A leucine in a long loop of the target lies at the heart of this binding site, with binder side chains gathered around it. The target is UPF0125 protein Lsai_1036 from Legionellaceae, and the binder is a helical miniprotein of 64 residues. Every structure here is computed, and each verdict on binding is drawn from those models rather than from measurement.

Target sequence: MIKVEVVYVPVTKAVVHRALDLKPGATVSDALHASEIYEIHPETRGYSVGIFSKQVSLAHVLKEGDRIEIYRPLILDPKESRRKKANVLSEKNKI

Starting binder: SPRQERVLRIARRYVKPEEVRAFERALASGKMSAETLINILLAQPGLPEDVKADLRAQRARLQQ

Predicted structure:
């Protein structure tokens, strides 16, 4: 058995954290189904998932200790994000 | 924890308040780690590269 986790932070409800024991060779899809996350939070069917901040496919084979993170798209502050992006472009243009 | 607070300060600058409140509640419950919050932020498009570098540095300190 391998030990893995599933974590999801909804906007208005309690965080979901599930520790799972799965067979070796289990995929991200297997973990998501075992966690019941799609039933508890149906909106997660449309979200990307990742491990260590990197998006992975549902077919990705899990390893011992993997934490599957469900990435809800965040609304970033457009003013602060736009200002930082413009500064980076300006610096590149001066080369 | 000090690291949780630093990551929350970064989130407050770039993420709308309702999202930050969700992260604060998740951290306070003990069911989400600072590492998971860092990974959620790093996964977002549009975050400046200097901010991503800071987040990666904070994450690396968690592995020590």
């Amino acid at each position: 058995m391998i030990k893995v986790e599933v974590v999801y932070v909804p906007v208005t409800k309690a965080v979901v954290h599930r520790a799972l024991d799965l067979k070796p060779g289990a995929t991200v899809s297997d973990a998501l189904h075992a966690s019941e996350i799609y039933e508890i939070h149906p909106e997660t069917r449309g979200y990307s998932v990742g491990i260590f901040s990197k998006q992975v496919s549902l077919a990705h084979v899990l390893k011992e200790g993997d934490r599957i993170e469900i990435y809800r798209p965040l609304i970033l502050d457009p003013k602060e994000s736009r200002r930082k992006k413009a500064n980076v472009l300006s610096e590149k243009n001066k080369i | 924890s000090p690291r949780q607070e630093r990551v929350l300060r970064i989130a407050r600058r770039y993420v709308k308040p309702e999202e930050v409140r969700a992260f604060e509640r998740a951290l306070a419950s003990g069911k989400m780690s600072a590492e998971t919050l860092i990974n959620i932020l790093l996964a977002q498009p549009g975050l400046p590269e200097d901010v991503k570098a800071d987040l990666r540095a904070q994450r690396a300190r968690l592995q020590q």

That leucine is Leu74. The target also presents the nonpolar Val7, Val9, Val11 and Val15, the aromatic Phe52 and Tyr71, and the polar Ser53, Arg67, Glu69 and Arg72. Each trial alters the template, meaning the best design so far, and substitutions are carried forward only when they improve the prediction.

## Trial 1: V15A

The binder's Val15, in a loop, rests against target Leu74. What does V15A do?

It is predicted to be neutral. Ala15 gives up Leu74 and only grazes target Ile75, which suggests that the valine's contact contributes little.

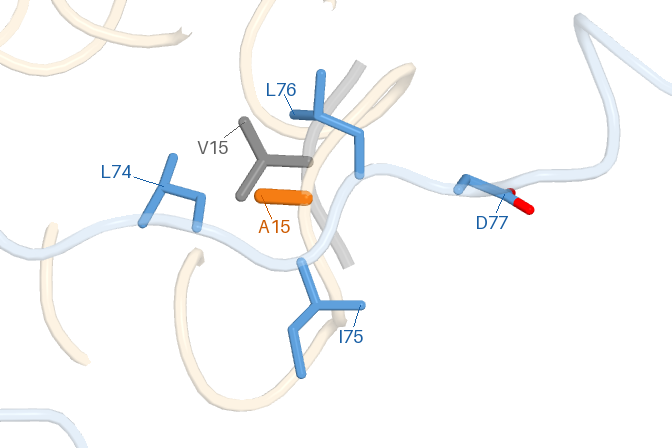
V15A beside target Leu74, Ile75 and Leu76, with the old side chain in gray, the new one in orange and target residues in blue. Dashes in these pictures mark polar contacts in a single prediction; the text follows the consensus of the predictions, so the two can differ.

## Trial 2: F23L+K31L

Phe23 in binder helix 2 covers target Val9 and Leu74, while the binder's loop residue Lys31 meets target Val15. How does F23L+K31L fare?

Predicted affinity decreases. Leu31 keeps target Val15 and adds His17, but Leu23 scarcely reaches its partners. Losing the ring's broad nonpolar surface is a plausible cause, though neither substitution is tested alone.

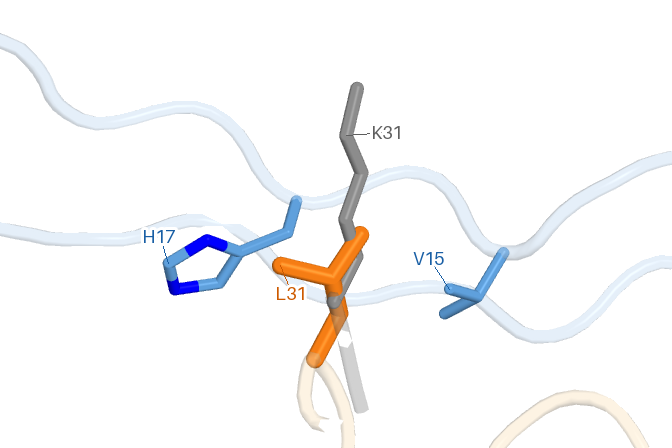
K31L with target Val15 and His17.

## Trial 3: R13A+R25K

Arg13 in binder helix 1 forms a salt bridge with target Glu80, close to the like-charged Arg83. Arg25 in helix 2 hydrogen-bonds to the backbone of target Val11. What follows from R13A+R25K?

The pair is expected to hurt. Neither new residue holds a lasting contact with the target, so either lost polar interaction could be responsible. Lysine preserves arginine's charge here without reproducing its hydrogen bond.

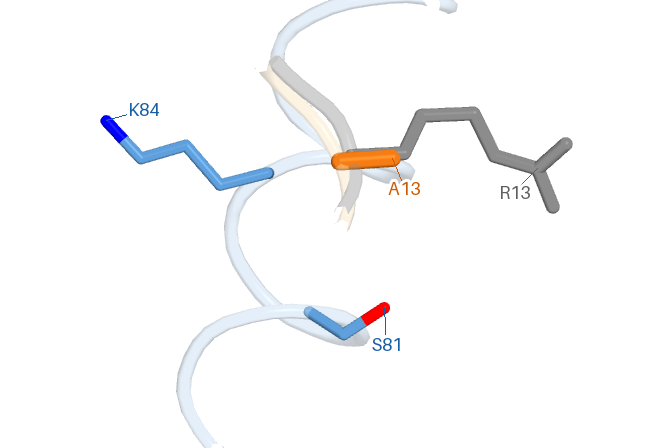
R13A near target Ser81 and Lys84, with the old binder laid onto the new pose.

## Trial 4: A26F+R59W

Ala26 in binder helix 2 nestles against target Val9 and Val15. Arg59 in helix 4 touches target Phe52 and hydrogen-bonds to Ser53. What is the effect of A26F+R59W?

The variant is a far poorer predicted binder. It cannot be placed reliably on the target, so its contacts are unknown. A ring may not fit where alanine's methyl group sits, although Trp59 could also contribute.

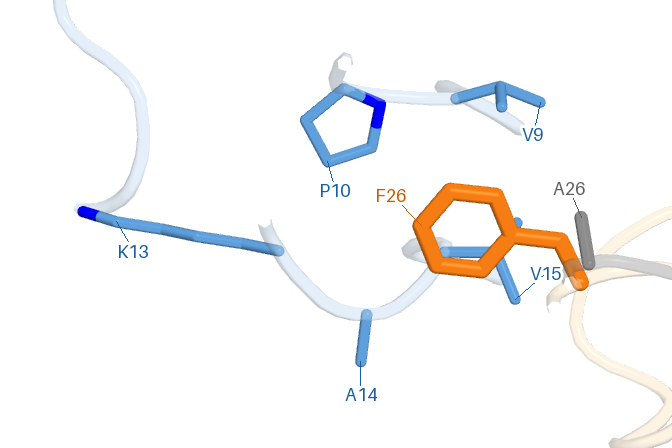
A26F near target Val9, Pro10 and Val15, with the variant laid onto the earlier design's pose.

## Trial 5: P45E

Pro45 sits in a binder loop without any consistent target contact. Does P45E make a difference?

Predicted affinity is essentially unchanged. Glu45 finds no partner either, which probably explains why the added charge is tolerated.

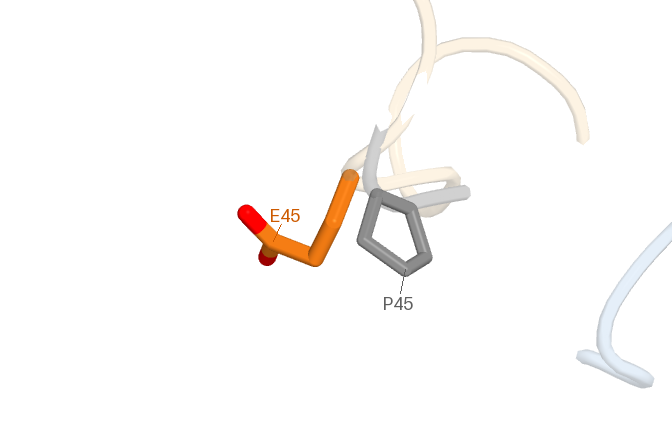
P45E, with no target residue close enough to be drawn.

## Trial 6: A26W+R59M

The template still has Ala26 against target Val9 and Val15, and Arg59 against Phe52 and Ser53. What happens with A26W+R59M?

It is predicted to be strongly deleterious, and no dependable binding arrangement emerges. Both large aromatics tried at position 26 accompany this result, consistent with crowding. Both variants also remove Arg59, however, so the causes cannot be separated.

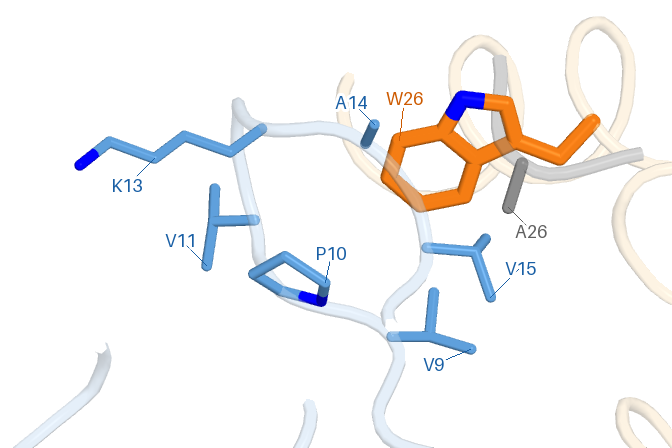
A26W with target Val9, Pro10, Val11 and Val15.

## Trial 7: E35D

Glu35 in binder helix 3 makes a salt bridge with target Arg67. How does the shorter acid of E35D compare?

The substitution is expected neither to help nor to hurt. Asp35 only brushes Arg67, so a fully formed bridge seems dispensable, at least while the negative charge remains.

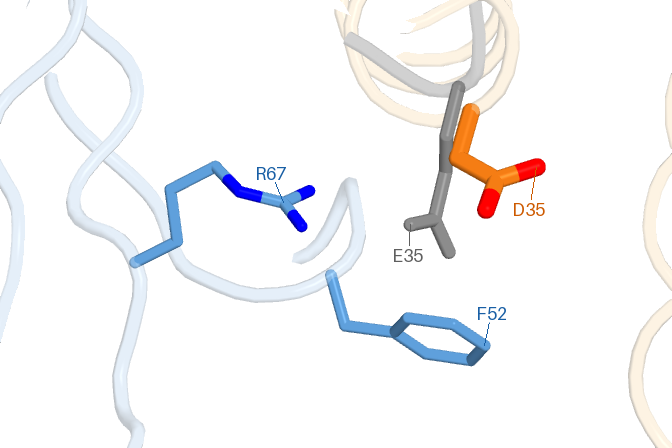
E35D with target Phe52 and Arg67.

## Trial 8: N39S

Asn39 in binder helix 3 lies against target Phe52, Ser53 and Glu69, hydrogen-bonding to Glu69. What does N39S bring?

Predicted affinity increases, and this variant becomes the template. Ser39 retains the bond to Glu69 and adds hydrogen bonds with the side chain and backbone of Ser53, which binder Ala43 now touches too. The compact hydroxyl appears to suit this polar spot better than the longer amide.

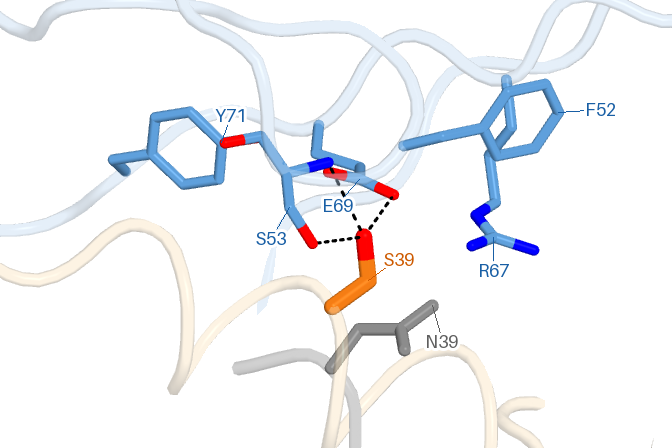
N39S among target Phe52, Ser53, Glu69 and Tyr71.

## Trial 9: E19Q+E35R

Glu19 in binder helix 2 forms a salt bridge with target Arg72 and leans on Leu74, while binder Glu35 pairs with Arg67. Where does E19Q+E35R lead?

It is expected to hurt greatly, and the complex can no longer be modelled with confidence. Electrostatics offers a likely explanation: one target arginine loses its countercharge, and the other would face a positive side chain.

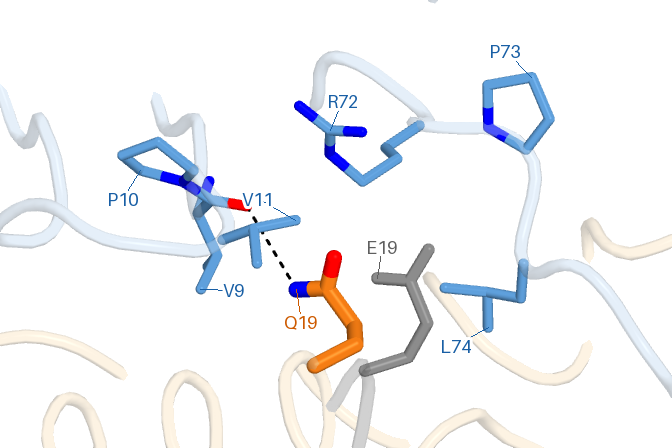
E19Q with target Val11, Arg72 and Leu74.

## Trial 10: I38L+I40F

In binder helix 3, Ile38 has no regular target partner and Ile40 rests on target Tyr71. How does I38L+I40F turn out?

This is a poorer predicted binder. Phe40 spreads across target Val7, Val9, Glu69 and Tyr71, but binder Ser39 loses part of its hydrogen bonding to Ser53. The extra bulk may disturb polar contacts that are worth more than the added packing.

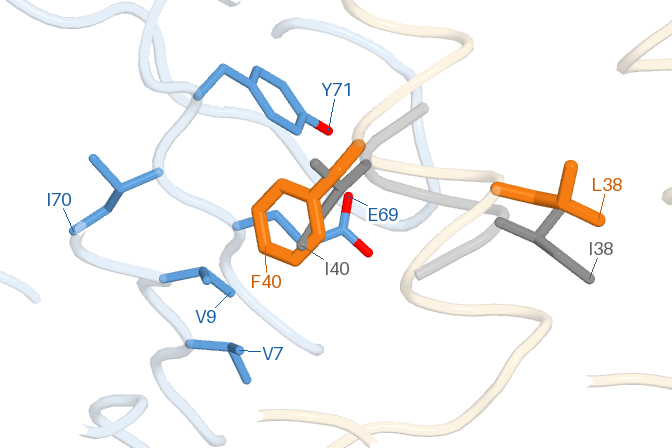
I38L+I40F with target Val7, Val9, Glu69 and Tyr71.

## Trial 11: V15L+E19D

Binder Val15 and Glu19 both touch target Leu74, and Glu19 also pairs with Arg72. What comes of V15L+E19D?

The pair is predicted to be highly beneficial, and both substitutions enter the template. Leu15 reaches target Leu76 as well as Leu74, while Asp19 preserves the salt bridge and its own Leu74 contact. Fuller nonpolar coverage and a shorter, less flexible acid may each contribute.

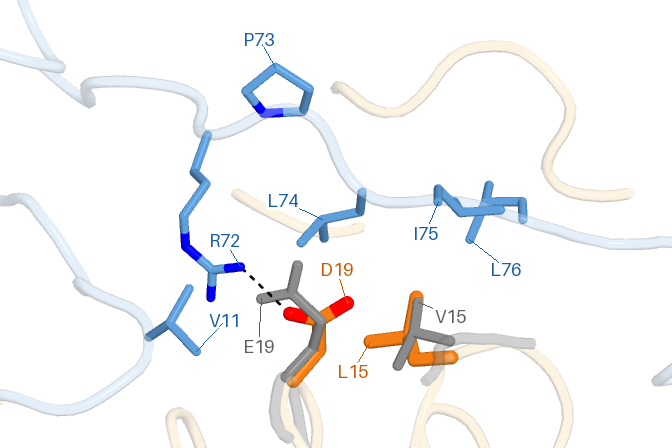
V15L+E19D with target Arg72, Leu74 and Leu76.

## Trial 12: R25W+L42I

Binder Arg25 hydrogen-bonds to the backbone of target Val11, and Leu42 in helix 3 now just skims target Ser53. What does R25W+L42I do?

Predicted affinity decreases. Ile42 settles against Ser53, but Trp25 finds no stable partner, and binder Ser39 loses hydrogen bonds to Ser53 and Glu69. These polar losses probably outweigh the gains, which include a bond from binder Gln44 to the Leu74 backbone.

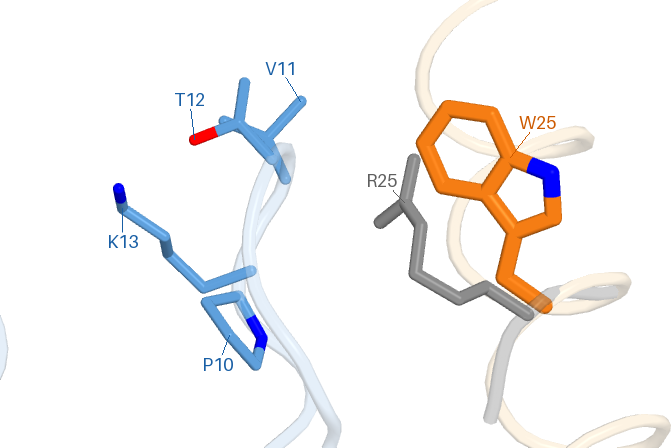
R25W with target Pro10, Val11, Thr12 and Lys13.

## Trial 13: D19E+A22E

In binder helix 2, Asp19 engages target Arg72 and Leu74, and Ala22 sits against Val11. How does D19E+A22E compare with the template?

It is a much poorer predicted binder. Both glutamates keep the old contacts and add hydrogen bonds to the target backbone, Glu19 at Ile75 and Glu22 at Thr12, yet binder Arg25 loses its bond to Val11. The cost may come from that loss, from a charge beside nonpolar Val11, or from lengthening the acid at position 19.

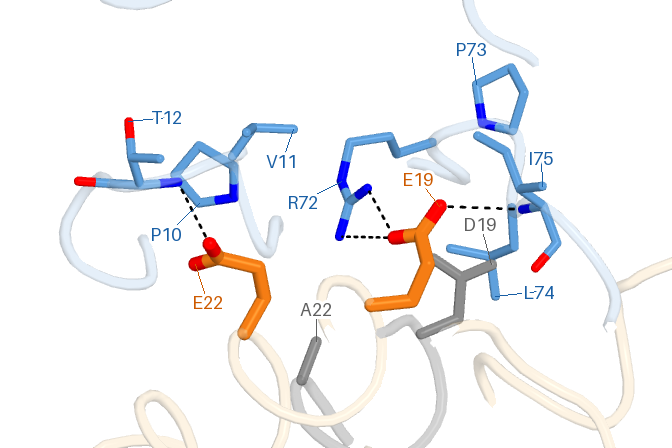
D19E+A22E with target Val11, Thr12, Arg72 and Ile75.

## Trial 14: Y14L+K16Q

In the current template, Tyr14 in helix 1 makes only glancing contact with target Ile75, Leu76 and Asp77, while Lys16 in the following loop lies on Ile75. What is the result of Y14L+K16Q?

The substitutions are expected to help, and both are carried forward. Leu14 makes a backbone-to-backbone hydrogen bond with target Asp77, as Tyr14 does in the starting design, and Gln16 also bonds to Asp77. Together they may seat this segment better along the target loop, though their separate shares are unknown.

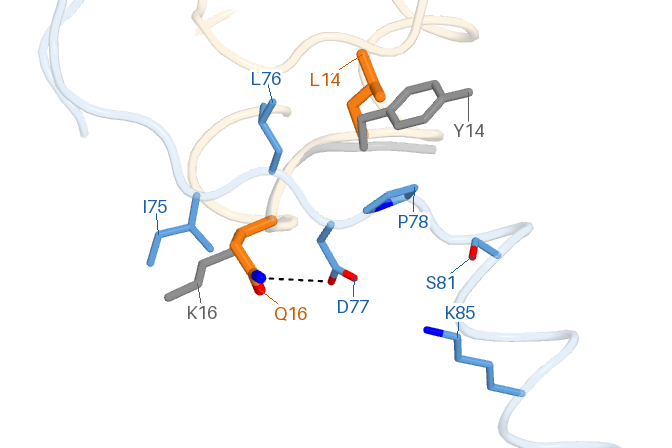
Y14L+K16Q with target Ile75, Leu76, Asp77 and Pro78.

## Trial 15: D19S+F23N

Binder Asp19 pairs with target Arg72, binder Phe23 covers Val9, and both touch Leu74. What happens with D19S+F23N?

Predicted affinity decreases sharply, and the binder's position on the target becomes uncertain. Removing a charge and a large nonpolar ring together probably leaves helix 2 with too little grip.

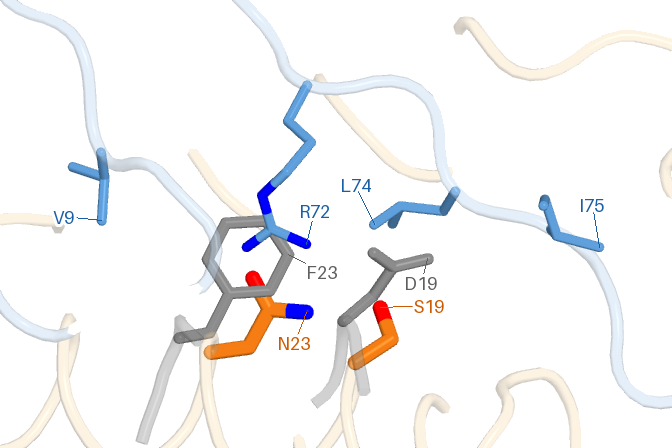
D19S+F23N with target Val9, Arg72, Leu74 and Ile75.

## Trial 16: I38W+G46A

Binder Ile38 now lightly touches target Ser53, and Gly46, in a binder loop, is just within reach of target Leu76. How does I38W+G46A fare?

The combination is predicted to be very deleterious. Ala46 presses against Leu76, Trp38 has no persistent partner, and the binder shifts, separating its Phe23 from target Val9 and its Ala26 from target Val15. Tryptophan's bulk or the loss of glycine's backbone freedom could drive the move.

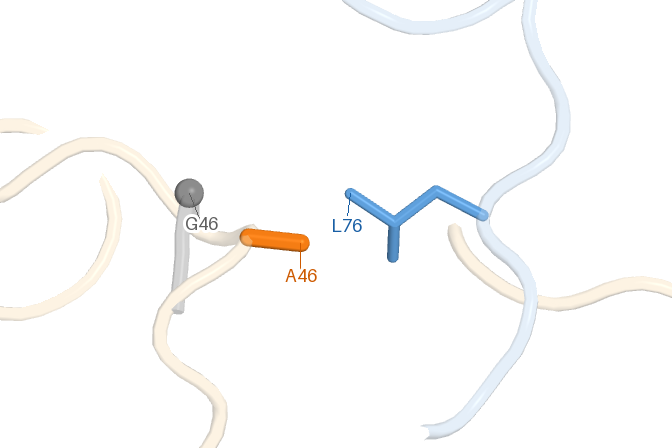
G46A near target Leu76, with the old binder laid onto the new pose.

## Trial 17: S39Q

Binder Ser39 hydrogen-bonds with target Ser53 and Glu69. What does S39Q change?

It is expected to hurt severely. Gln39 touches target Phe52 and keeps a backbone bond to Ser53, but serine's other hydrogen bonds vanish. Binder Glu35 also parts from Arg67, and Ile40 from Tyr71. With serine favored over both asparagine and glutamine, space here appears to be limited.

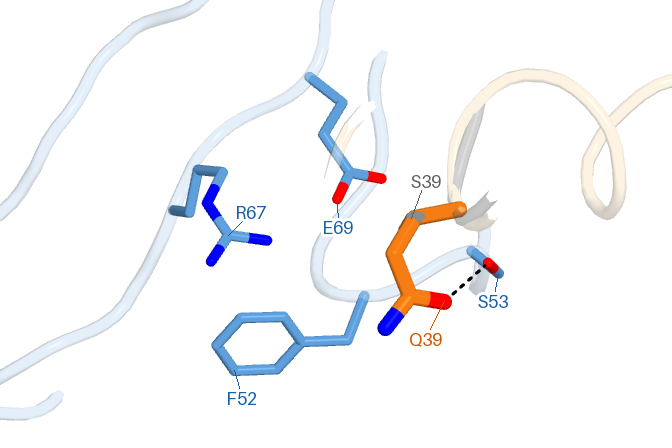
S39Q with target Phe52, Ser53, Arg67 and Glu69.

## What this target wants

The best design is the template from trial 14. It carries Y14L+V15L+K16Q+E19D+N39S, has a confidently modelled interface, and is a far better predicted binder than the starting design.

Final binder: SPRQERVLRIARRLLQPEDVRAFERALASGKMSAETLISILLAQPGLPEDVKADLRAQRARLQQ

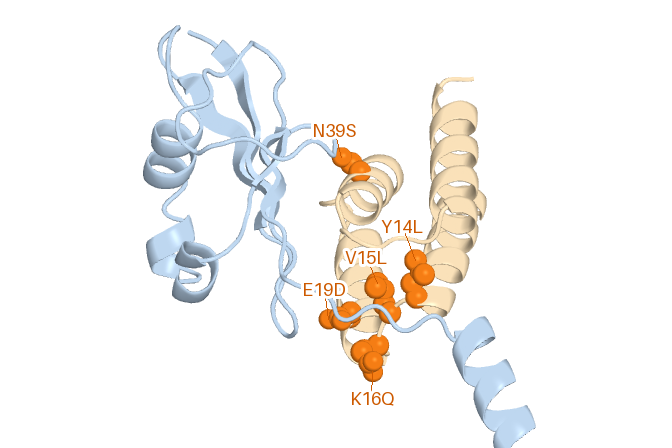
The final complex, with the target in pale blue, the binder in pale orange and side chains that differ from the start as orange spheres.

The predictions favor nonpolar cover for target Leu74 and the nearby valines: leucine at binder position 15, phenylalanine at 23, and alanine at 22 and 26, with isoleucine at 40 against Tyr71. Around this core they favor acids facing the target's arginines, with aspartate at 19 for Arg72 and either acid at 35 for Arg67. Binder Arg25 supplies a hydrogen bond to the Val11 backbone, while Gln16 and the backbone of Leu14 hold Asp77. The clearest single preference is a small hydroxyl at 39, bonding to target Ser53 and Glu69. Most of the others rest on paired substitutions and are less certain.

The predictions argue against large aromatics at 26, 38 or 40, a long side chain at 39, a charge at 22, and stripping away the acids, Arg25 or the Phe23 ring. Added contacts are no guarantee of higher predicted affinity, especially when they displace existing hydrogen bonds.